Scientist: A phenylalanine sits in a loop near the C-terminal end of our target, U44-Liphistoxin-Lsp1a_1 from Liphistius, and both chains of the starting antibody Fv lean on it.

The target reads: MKTLFLFLCVLLMIRQHSGAKFCTTSKDCSSQECCVQPDRAADYRQCEELGKPGDYCVLNNTPNKDGVYSGTCPCEQATICRHPCKYCFLPNCEVKENV

The starting Fv reads: VH: DVQLVESGGGLVQPGGSRKLSCAASGFSVYSYPMHWVRQAPEMGLEWVAYIGALTDEIYYGDTVKGRFTISRDNPKNTLFLQMTSLRSEDTAMYYCARDWRYGRSRPPGIEYWGQGTSVTVSS VL: NIMLTQSPSSLAVSAGERVTMSCKSTQSVVNKDNKKNYLAWYQQKPGQSPKLLIYWGSTRDSGVPDRFTGSGSGTDFTLTINSVQPEDLAVYYCHQFYMLPTFGGGTKLEIK

Here is the predicted structure of the unmutated complex.
Amino acid sequence: MKTLFLFLCVLLMIRQHSGAKFCTTSKDCSSQECCVQPDRAADYRQCEELGKPGDYCVLNNTPNKDGVYSGTCPCEQATICRHPCKYCFLPNCEVKENV
Amino acid sequence: DVQLVESGGGLVQPGGSRKLSCAASGFSVYSYPMHWVRQAPEMGLEWVAYIGALTDEIYYGDTVKGRFTISRDNPKNTLFLQMTSLRSEDTAMYYCARDWRYGRSRPPGIEYWGQGTSVTVSS
Amino acid sequence: NIMLTQSPSSLAVSAGERVTMSCKSTQSVVNKDNKKNYLAWYQQKPGQSPKLLIYWGSTRDSGVPDRFTGSGSGTDFTLTINSVQPEDLAVYYCHQFYMLPTFGGGTKLEIK
């Protein structure tokens, strides 16, 4: 019966994507995730976690009309994407400070 | 499979110009941070230029700033380095390199390197 | 810019021996928010392009033999090869990407 072989192929495919859930829009993901197309050559979209403190981020990262992000998710709510120091190479998700 | 193939090197006179190309396959150059790194004969590695994933966030090394321009043509999936006002100290093997996609379980780091294209600046 | 100083500049050892090499930065390469060291080690064998060995200061890249160990933090980093193999003949570079990227001058490893 080919049903077991197909089931095993699906399980292997899930492992290759690190257990990430496939999505069509960000509404398919949890509140701490967004829907990402990881590469323009990829034919899939997956839920990935929002950027956490110290994660690299893309300045002005905006989704398409379906709420799908290219390459990486935005930072989580408690953080903002900015350079962590004057001459730091790349922007990171930084914890917002009360002033 | 990820591949990076540099071309456009060769012999050039001081003060001249040269445009290097890096043809990429197996991924989109728009979706990954990309670098140029060079190595002069019998010398160490020197970082040259960077263009950010998903943006035109661009940085240059101090030795080339104002003379070199990094760019990409996303439809052709090609990275470029336009070099002008070339000097003898620009003689090197030039590598095109792909960084990891940041913000995931993957570290920042230059994961894939091309084989390089040689530029010789000599009169 | 953050300068990286590698030592020694070269060394020669017999196969099976343990090797250590140092990389020191002029400023800390630690990100205060994620507490990671923005330092990597690369191997460049003769006639080849560099290959990533270690990232985050101490994490081996996929497929790198466990004889390669990265250690240290902040400004002082060490690459150790516990039992050198003939194929480890290379120049080893440290690389920081916390500020504008820079490489160390390299440590050349030769096998007697």

How should I read the results?

Colleague: All the structures and binding effects come from a prediction model, with no laboratory measurement behind them. Numbering runs sequentially along each chain. Binder residues are marked heavy or light, and unmarked ones, like that Phe89, belong to the target.

Scientist: What happens with heavy F27N/R101F plus light Y38M?

Colleague: Together they are predicted to be neutral, so the start remains the running best. In CDR-H3, heavy Arg101 touches Pro38, forms a salt bridge with Glu48 and hydrogen-bonds to the Gly71 backbone, whereas phenylalanine lies against Tyr56 and Leu90. Light Met38 trades a hydrogen bond to the Gly54 backbone for packing on Tyr56, and heavy position 27 only grazes Asp39 either way. The new nonpolar contacts may offset the lost polar ones.

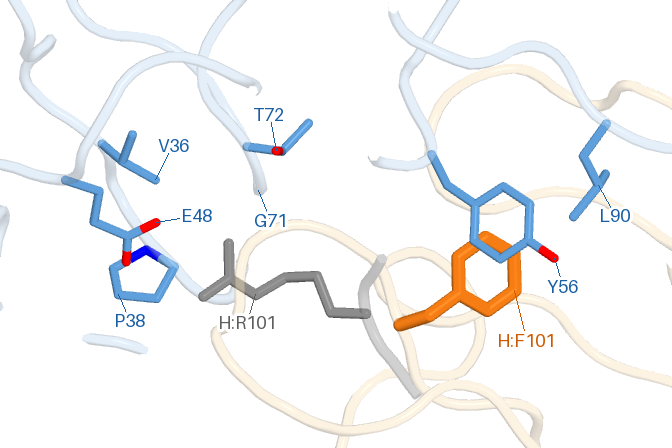
Heavy R101F near target Pro38, Glu48, Tyr56 and Leu90, with the old side chain gray, the new one orange and target residues blue. Throughout, dashed lines are the polar contacts of just the one model drawn; a bond that most other predictions lack is treated as absent in the text.

Scientist: And heavy S31W with light D33Y/M99K?

Colleague: That variant scores above the start and becomes the running best. In CDR-H1, heavy Ser31 meets only Asp39 and the Arg40 backbone, while the broad tryptophan ring covers Pro38, Asp39, Arg40 and Ser70. In CDR-L1, light Tyr33 removes a negative charge beside Glu94 and spreads from Pro53 onto Gly54, Glu94 and Val95. Light Lys99 adds Cys85 and Cys88 to its Tyr87 contact. Wider packing and less repulsion plausibly outweigh the loss of heavy Arg101's salt bridge, though no single edit can take the credit.

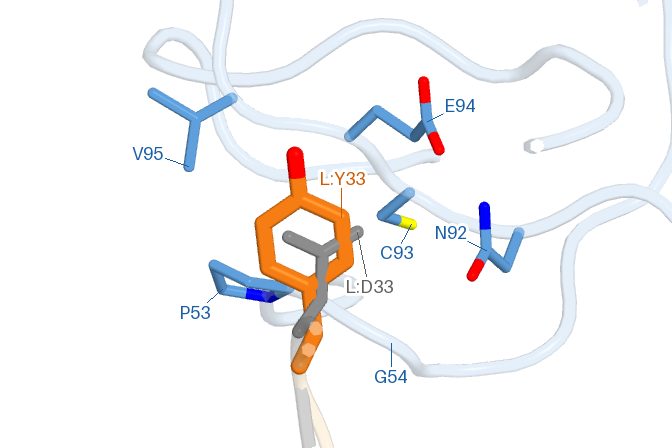
Light D33Y beside target Pro53, Gly54, Glu94 and Val95.

Scientist: What does heavy D99S do on that background?

Colleague: The modelled interaction gets stronger, and the edit is carried forward. Neither side chain at this CDR-H3 position holds a steady target contact, so the effect looks indirect. The pose shifts: heavy Ser28 gains hydrogen bonds to Asp39 and heavy Leu54 reaches Val58, while heavy Tyr32 and heavy Tyr59 lose their bonds to Asp39 and His83, respectively.

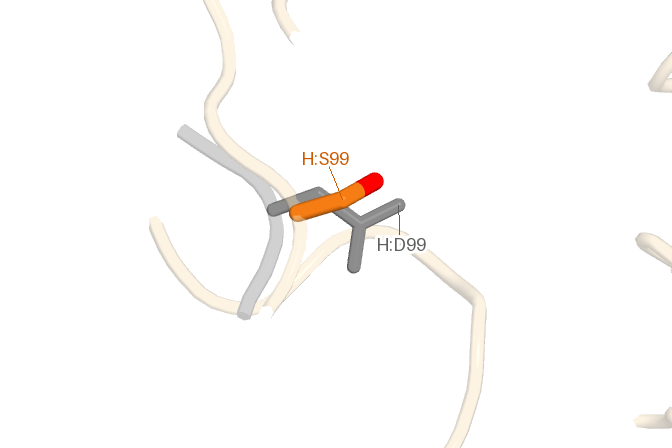
Heavy D99S, with the old binder laid onto the new pose and no target residue close enough to draw.

Scientist: How about heavy P33N?

Colleague: It is predicted to bind more weakly than the running best. Heavy Pro33 in CDR-H1 has no steady contact, and asparagine adds a hydrogen bond to Tyr56. However, CDR-H2 loses contacts with Gly71, Val58 and the Leu90 backbone. Proline's rigidity may help position the loops, and be worth more than the added bond.

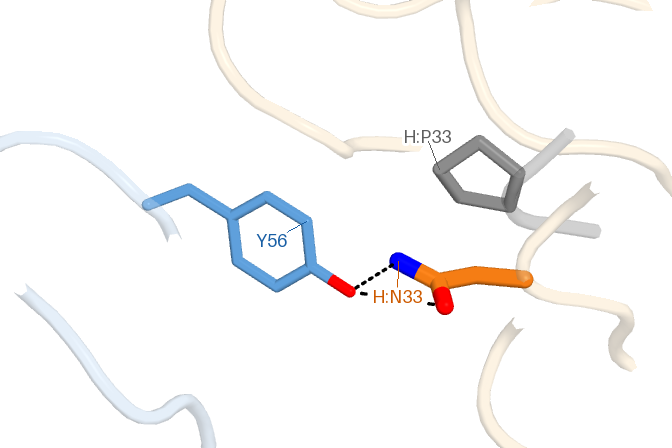
Heavy P33N next to target Tyr56.

Scientist: What about heavy Y32F/Y50R and light F97Y?

Colleague: This variant scores far below the running best. Heavy Arg50 in CDR-H2 still lies on Phe89 and Leu90, but puts a charge where an aromatic ring suited those greasy side chains. Heavy Phe32 loses a marginal touch on Asp39, and light Tyr97 exchanges a backbone hydrogen bond to Tyr56 for packing on Phe89. The charge is a reasonable suspect, but it isn't tested alone.

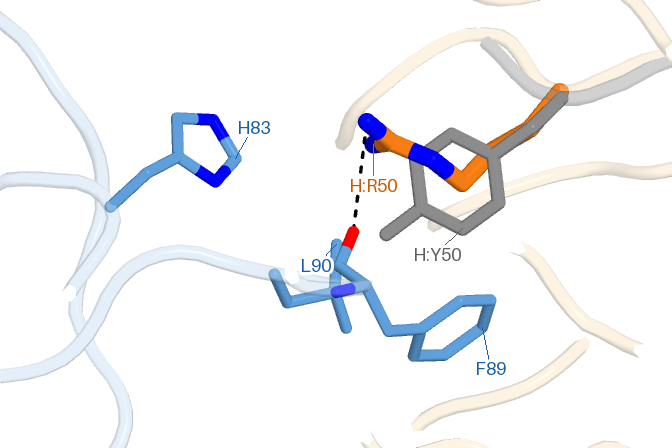
Heavy Y50R by target His83, Phe89 and Leu90, with the old binder laid onto the new pose.

Scientist: Where does heavy W31L come out?

Colleague: It is much less likely to bind, by the model. In the running best, heavy Trp31 spans Gln37 through Arg40 as well as Ser70 and Gly71. Leucine reaches only Asp39, and heavy Ser28 loses its hydrogen bonds to that residue. Hydrophobicity alone seems insufficient without a ring broad enough to bridge both target loops.

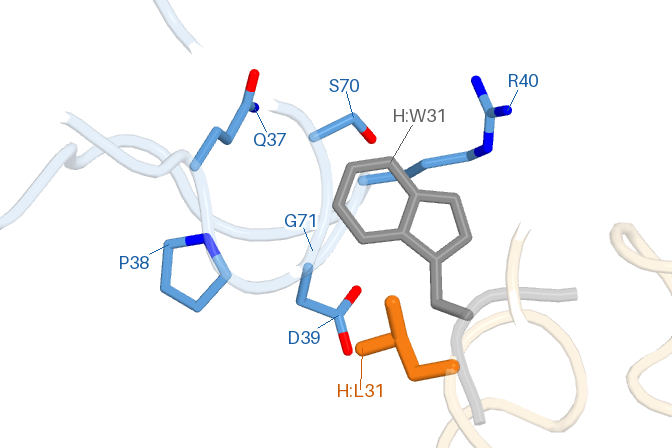
Heavy W31L among target Gln37 to Arg40, Ser70 and Gly71.

Scientist: And heavy Y32F/Y102S with light P101G?

Colleague: The modelled interaction gets much weaker, and the pose shifts. Heavy Tyr102 in CDR-H3 rests on Tyr56, Val58 and Thr72, with a backbone hydrogen bond to Thr72, and serine keeps none of that. Light Gly101 hardly reaches Phe89, which the proline packs against, while heavy position 32 stays marginal. Stripping packing surface from two places probably hurts, though the shares can't be separated.

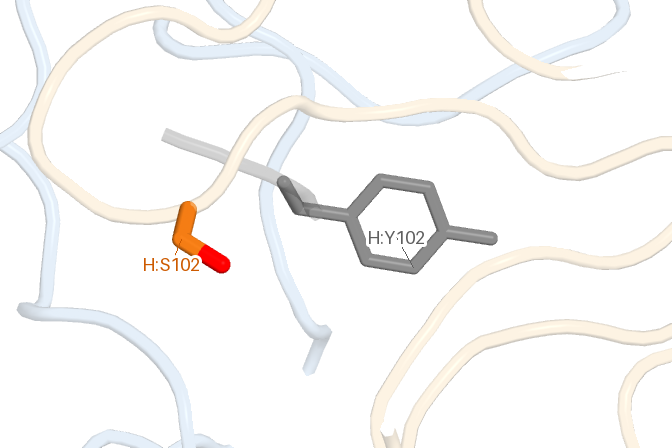
Heavy Y102S, with the old binder laid onto the new pose and no target residue near enough to draw.

Scientist: How does heavy Y59L fare?

Colleague: It scores below the running best. Heavy Tyr59 in CDR-H2 covers Phe89 and Leu90 and hydrogen-bonds to the Leu90 backbone, while leucine keeps only Phe89. This spot appears to suit a ring with a polar tip, which can serve both the side chains and the backbone of the target loop.

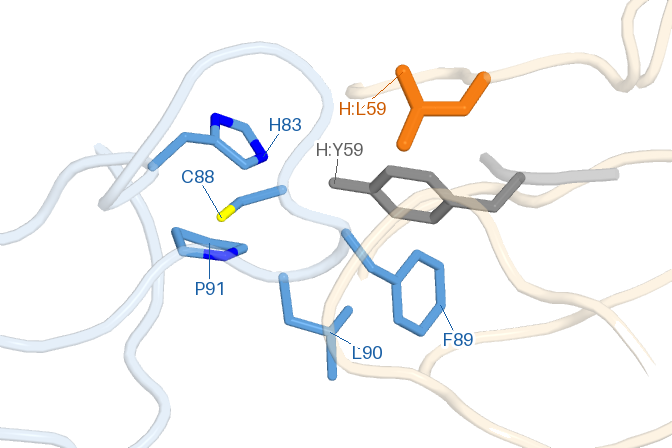
Heavy Y59L beside target His83, Phe89, Leu90 and Pro91.

Scientist: What comes of heavy S28E/Y59N/Y102Q?

Colleague: The set is predicted to be strongly deleterious. Heavy Glu28 swaps serine's hydrogen bonds to Asp39 for a salt bridge with Arg40. Heavy Asn59 lets go of Phe89 and Leu90, and in a shifted pose heavy Gln102 leaves Tyr56, Val58 and Thr72 to bond with Asp39. The new polar links apparently can't repay the loss of both aromatic rings.

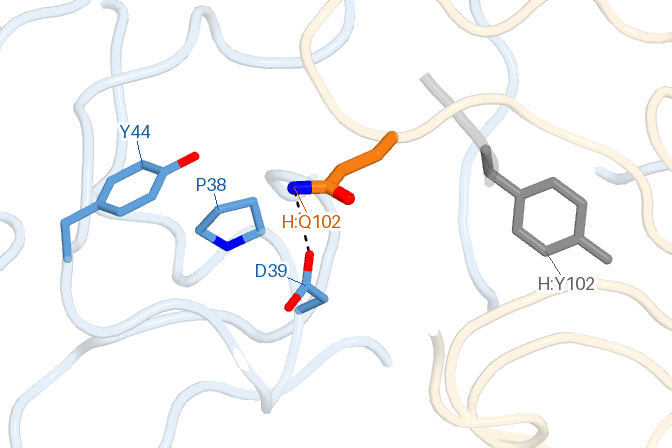
Heavy Y102Q near target Pro38, Asp39 and Tyr44, with the old binder laid onto the new pose.

Scientist: And heavy Y32R?

Colleague: It is predicted to bind more tightly, so it becomes the running best. The tyrosine in CDR-H1 only brushes Asp39, and arginine makes no steady contact. Heavy Tyr59 regains its hydrogen bond to His83, while heavy Leu54 loses Val58 and Gly71. A positive charge near Asp39 might help, but the contacts don't really explain the gain.

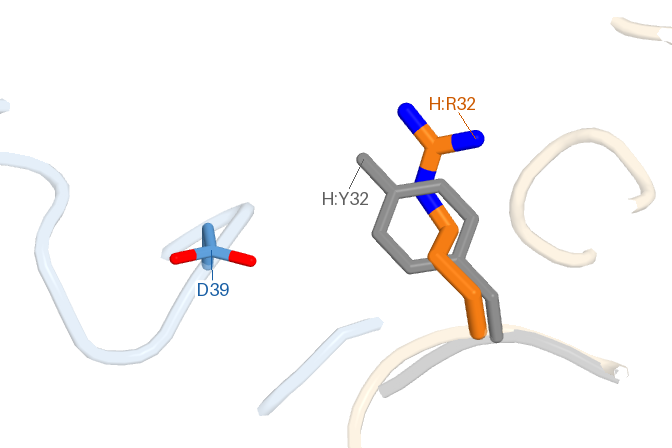
Heavy Y32R with target Asp39.

Scientist: What happens with heavy S28W/Y50I/G103S?

Colleague: That variant is less likely to bind, by the model. Heavy Trp28 leans on Arg40 but gives up the hydrogen bonds to Asp39. Heavy Ile50 keeps Phe89 and loses Leu90, and heavy position 103 exchanges a faint touch on Thr72 for one on Glu48. Heavy Arg106 also loses its salt bridge to Glu48. Any of these losses could contribute.

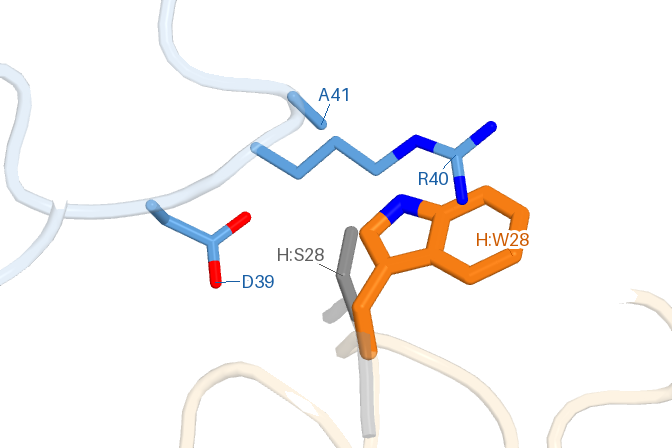
Heavy S28W beside target Asp39, Arg40 and Ala41.

Scientist: How about light Y33V?

Colleague: It scores far below the running best. Tyrosine here packs against Pro53, and valine touches both Pro53 and Gly54, so the local contacts don't account for the drop. Farther away, heavy Tyr59 loses its hold on Leu90, and heavy Tyr102 its backbone bond to Thr72. The ring may help seat the whole Fv.

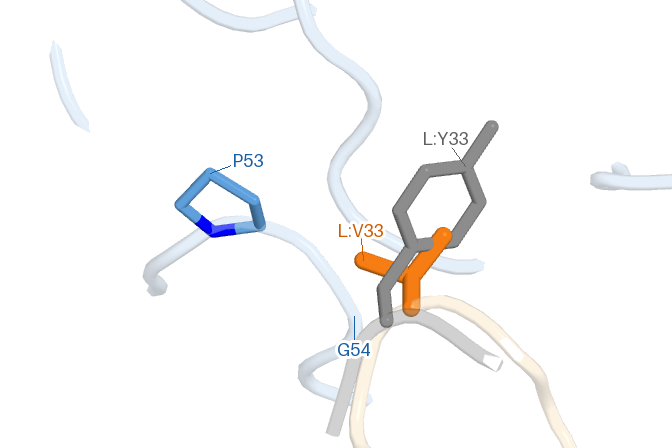
Light Y33V by target Pro53 and Gly54, with the old binder laid onto the new pose.

Scientist: What does heavy L54D do?

Colleague: It is predicted to bind much more weakly. Heavy Leu54 in CDR-H2 sits against Ser70, whereas aspartate only skims Ser70 and Val58. Heavy Tyr59 loses Leu90 here too. A carboxylate is costly to take out of water, and this one seems to find no partner in return.

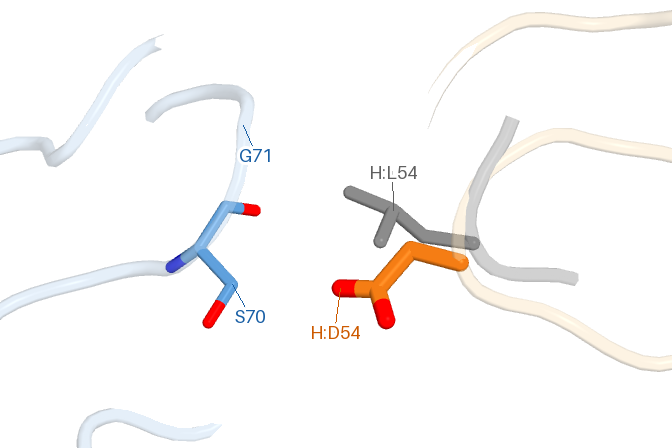
Heavy L54D next to target Ser70 and Gly71.

Scientist: And heavy Y50A/R101I with light F97K?

Colleague: The modelled interaction gets far weaker. Heavy Ala50 retains Phe89 but not Leu90. Heavy Ile101 loses arginine's links to Pro38, Glu48 and Gly71, and unlike the earlier phenylalanine finds no replacement. Heavy Arg106 also parts from Glu48. Light Lys97 keeps the backbone bond to Tyr56 but brings a charged side chain against Phe89. All three edits could be costly.

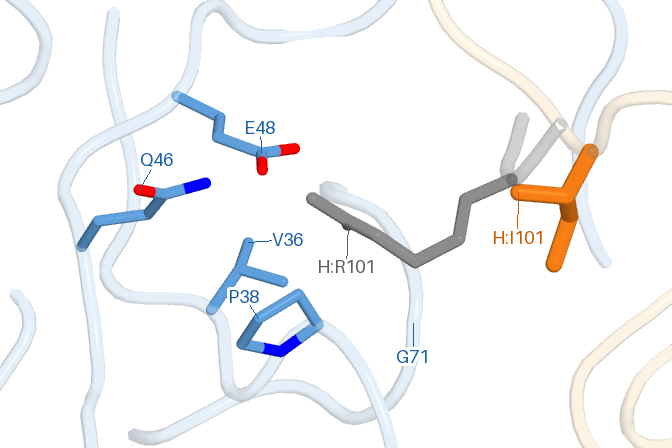
Heavy R101I near target Pro38, Gln46, Glu48 and Gly71.

Scientist: What about heavy W31K?

Colleague: The edit is predicted to be strongly deleterious. Lysine touches only Asp39, with no salt bridge despite the opposite charges, and heavy Ser28 loses its bonds there. A slim, flexible chain apparently can't stand in for tryptophan's flat face across the two loops.

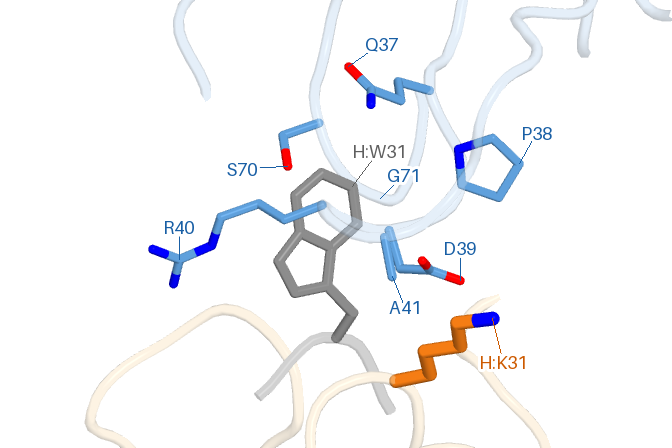
Heavy W31K among target Gln37 to Ala41, Ser70 and Gly71.

Scientist: How does heavy W31S/L54F/R101Y fare?

Colleague: It scores far below the running best, with a shifted pose. Heavy Ser31 hydrogen-bonds to Asp39 but abandons the rest of tryptophan's footprint. Heavy Phe54 adds Gly71 to the Ser70 contact. Heavy Tyr101 keeps the Gly71 backbone bond, but loses Pro38 and meets Glu48 with a hydrogen bond in place of a salt bridge. Given the single edits at heavy position 31, losing tryptophan could be enough, so the other two are hard to judge.

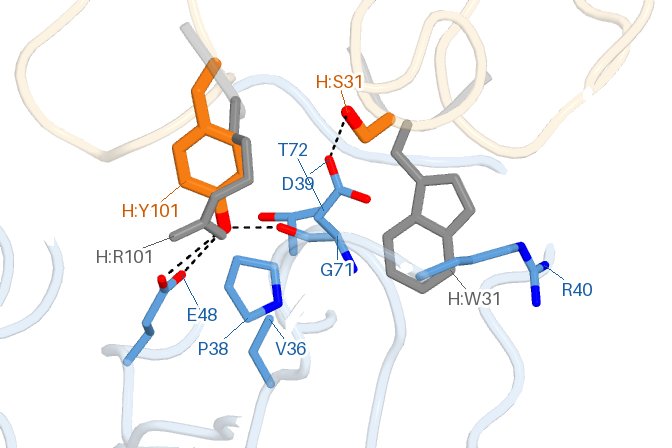
Heavy W31S/R101Y near target Pro38, Asp39, Arg40, Glu48 and Gly71.

Scientist: And heavy W31D?

Colleague: It is far less likely to bind, by the model. Aspartate hydrogen-bonds to the Arg40 backbone but sets a like charge beside Asp39, and heavy Ser28 again loses its bonds. Repulsion may contribute, but since leucine and lysine also fare badly, the missing ring is the likelier common cause.

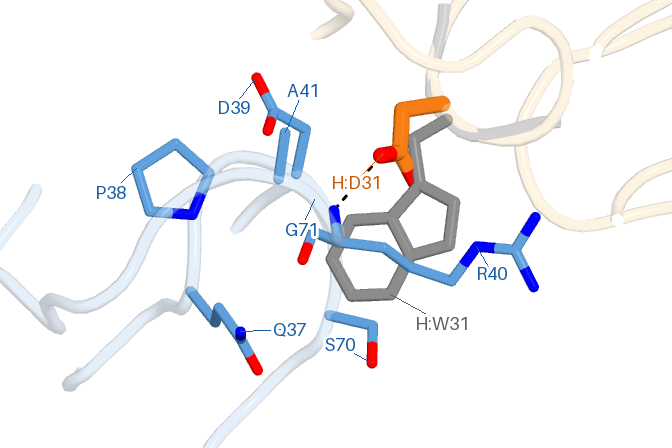
Heavy W31D among target Gln37 to Ala41, Ser70 and Gly71.

Scientist: So which design is best overall?

Colleague: The one carrying heavy S31W/Y32R/D99S and light D33Y/M99K. It scores far above the start, and its predicted interface is confident.

Its sequence is: VH: DVQLVESGGGLVQPGGSRKLSCAASGFSVYWRPMHWVRQAPEMGLEWVAYIGALTDEIYYGDTVKGRFTISRDNPKNTLFLQMTSLRSEDTAMYYCARSWRYGRSRPPGIEYWGQGTSVTVSS VL: NIMLTQSPSSLAVSAGERVTMSCKSTQSVVNKYNKKNYLAWYQQKPGQSPKLLIYWGSTRDSGVPDRFTGSGSGTDFTLTINSVQPEDLAVYYCHQFYKLPTFGGGTKLEIK

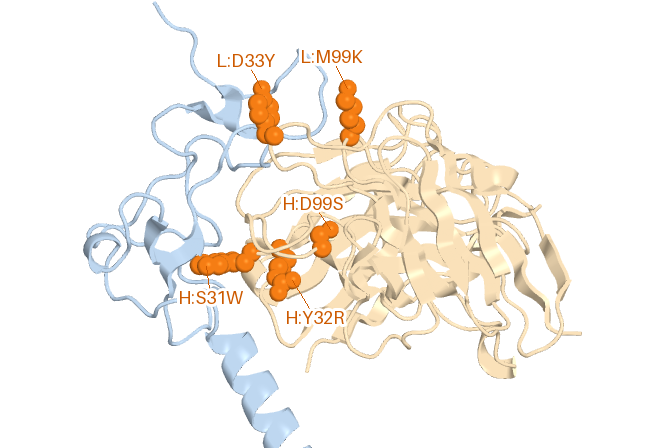
The whole final complex, with the target pale blue, the binder pale orange and side chains that differ from the start as orange spheres.

Scientist: What does this target want from a binder?

Colleague: The predictions favor aromatic cover on its loops. Single edits support tryptophan at heavy 31, bridging Gln37 to Arg40 with Ser70 and Gly71, tyrosine at heavy 59 on Phe89 and Leu90, and tyrosine at light 33 on Pro53. They also favor leucine over aspartate at heavy 54, beside Ser70, and away from direct contact, heavy Arg32, heavy Pro33 and heavy Ser99.

Combined edits suggest, less firmly, keeping heavy Tyr50 and light Pro101 on Phe89, heavy Tyr102 on Tyr56, Val58 and Thr72, and a small hydrogen-bonding side chain at heavy 28 for Asp39. In the final model, heavy Arg101 and heavy Arg106 pair with Glu48, and heavy Arg104 with Glu49 and Asp55, although heavy Phe101 is tolerated in one combination.

The predictions disfavor shrinking the contacting rings, putting aspartate at heavy 31 or 54, and giving up broad packing for an isolated hydrogen bond or salt bridge.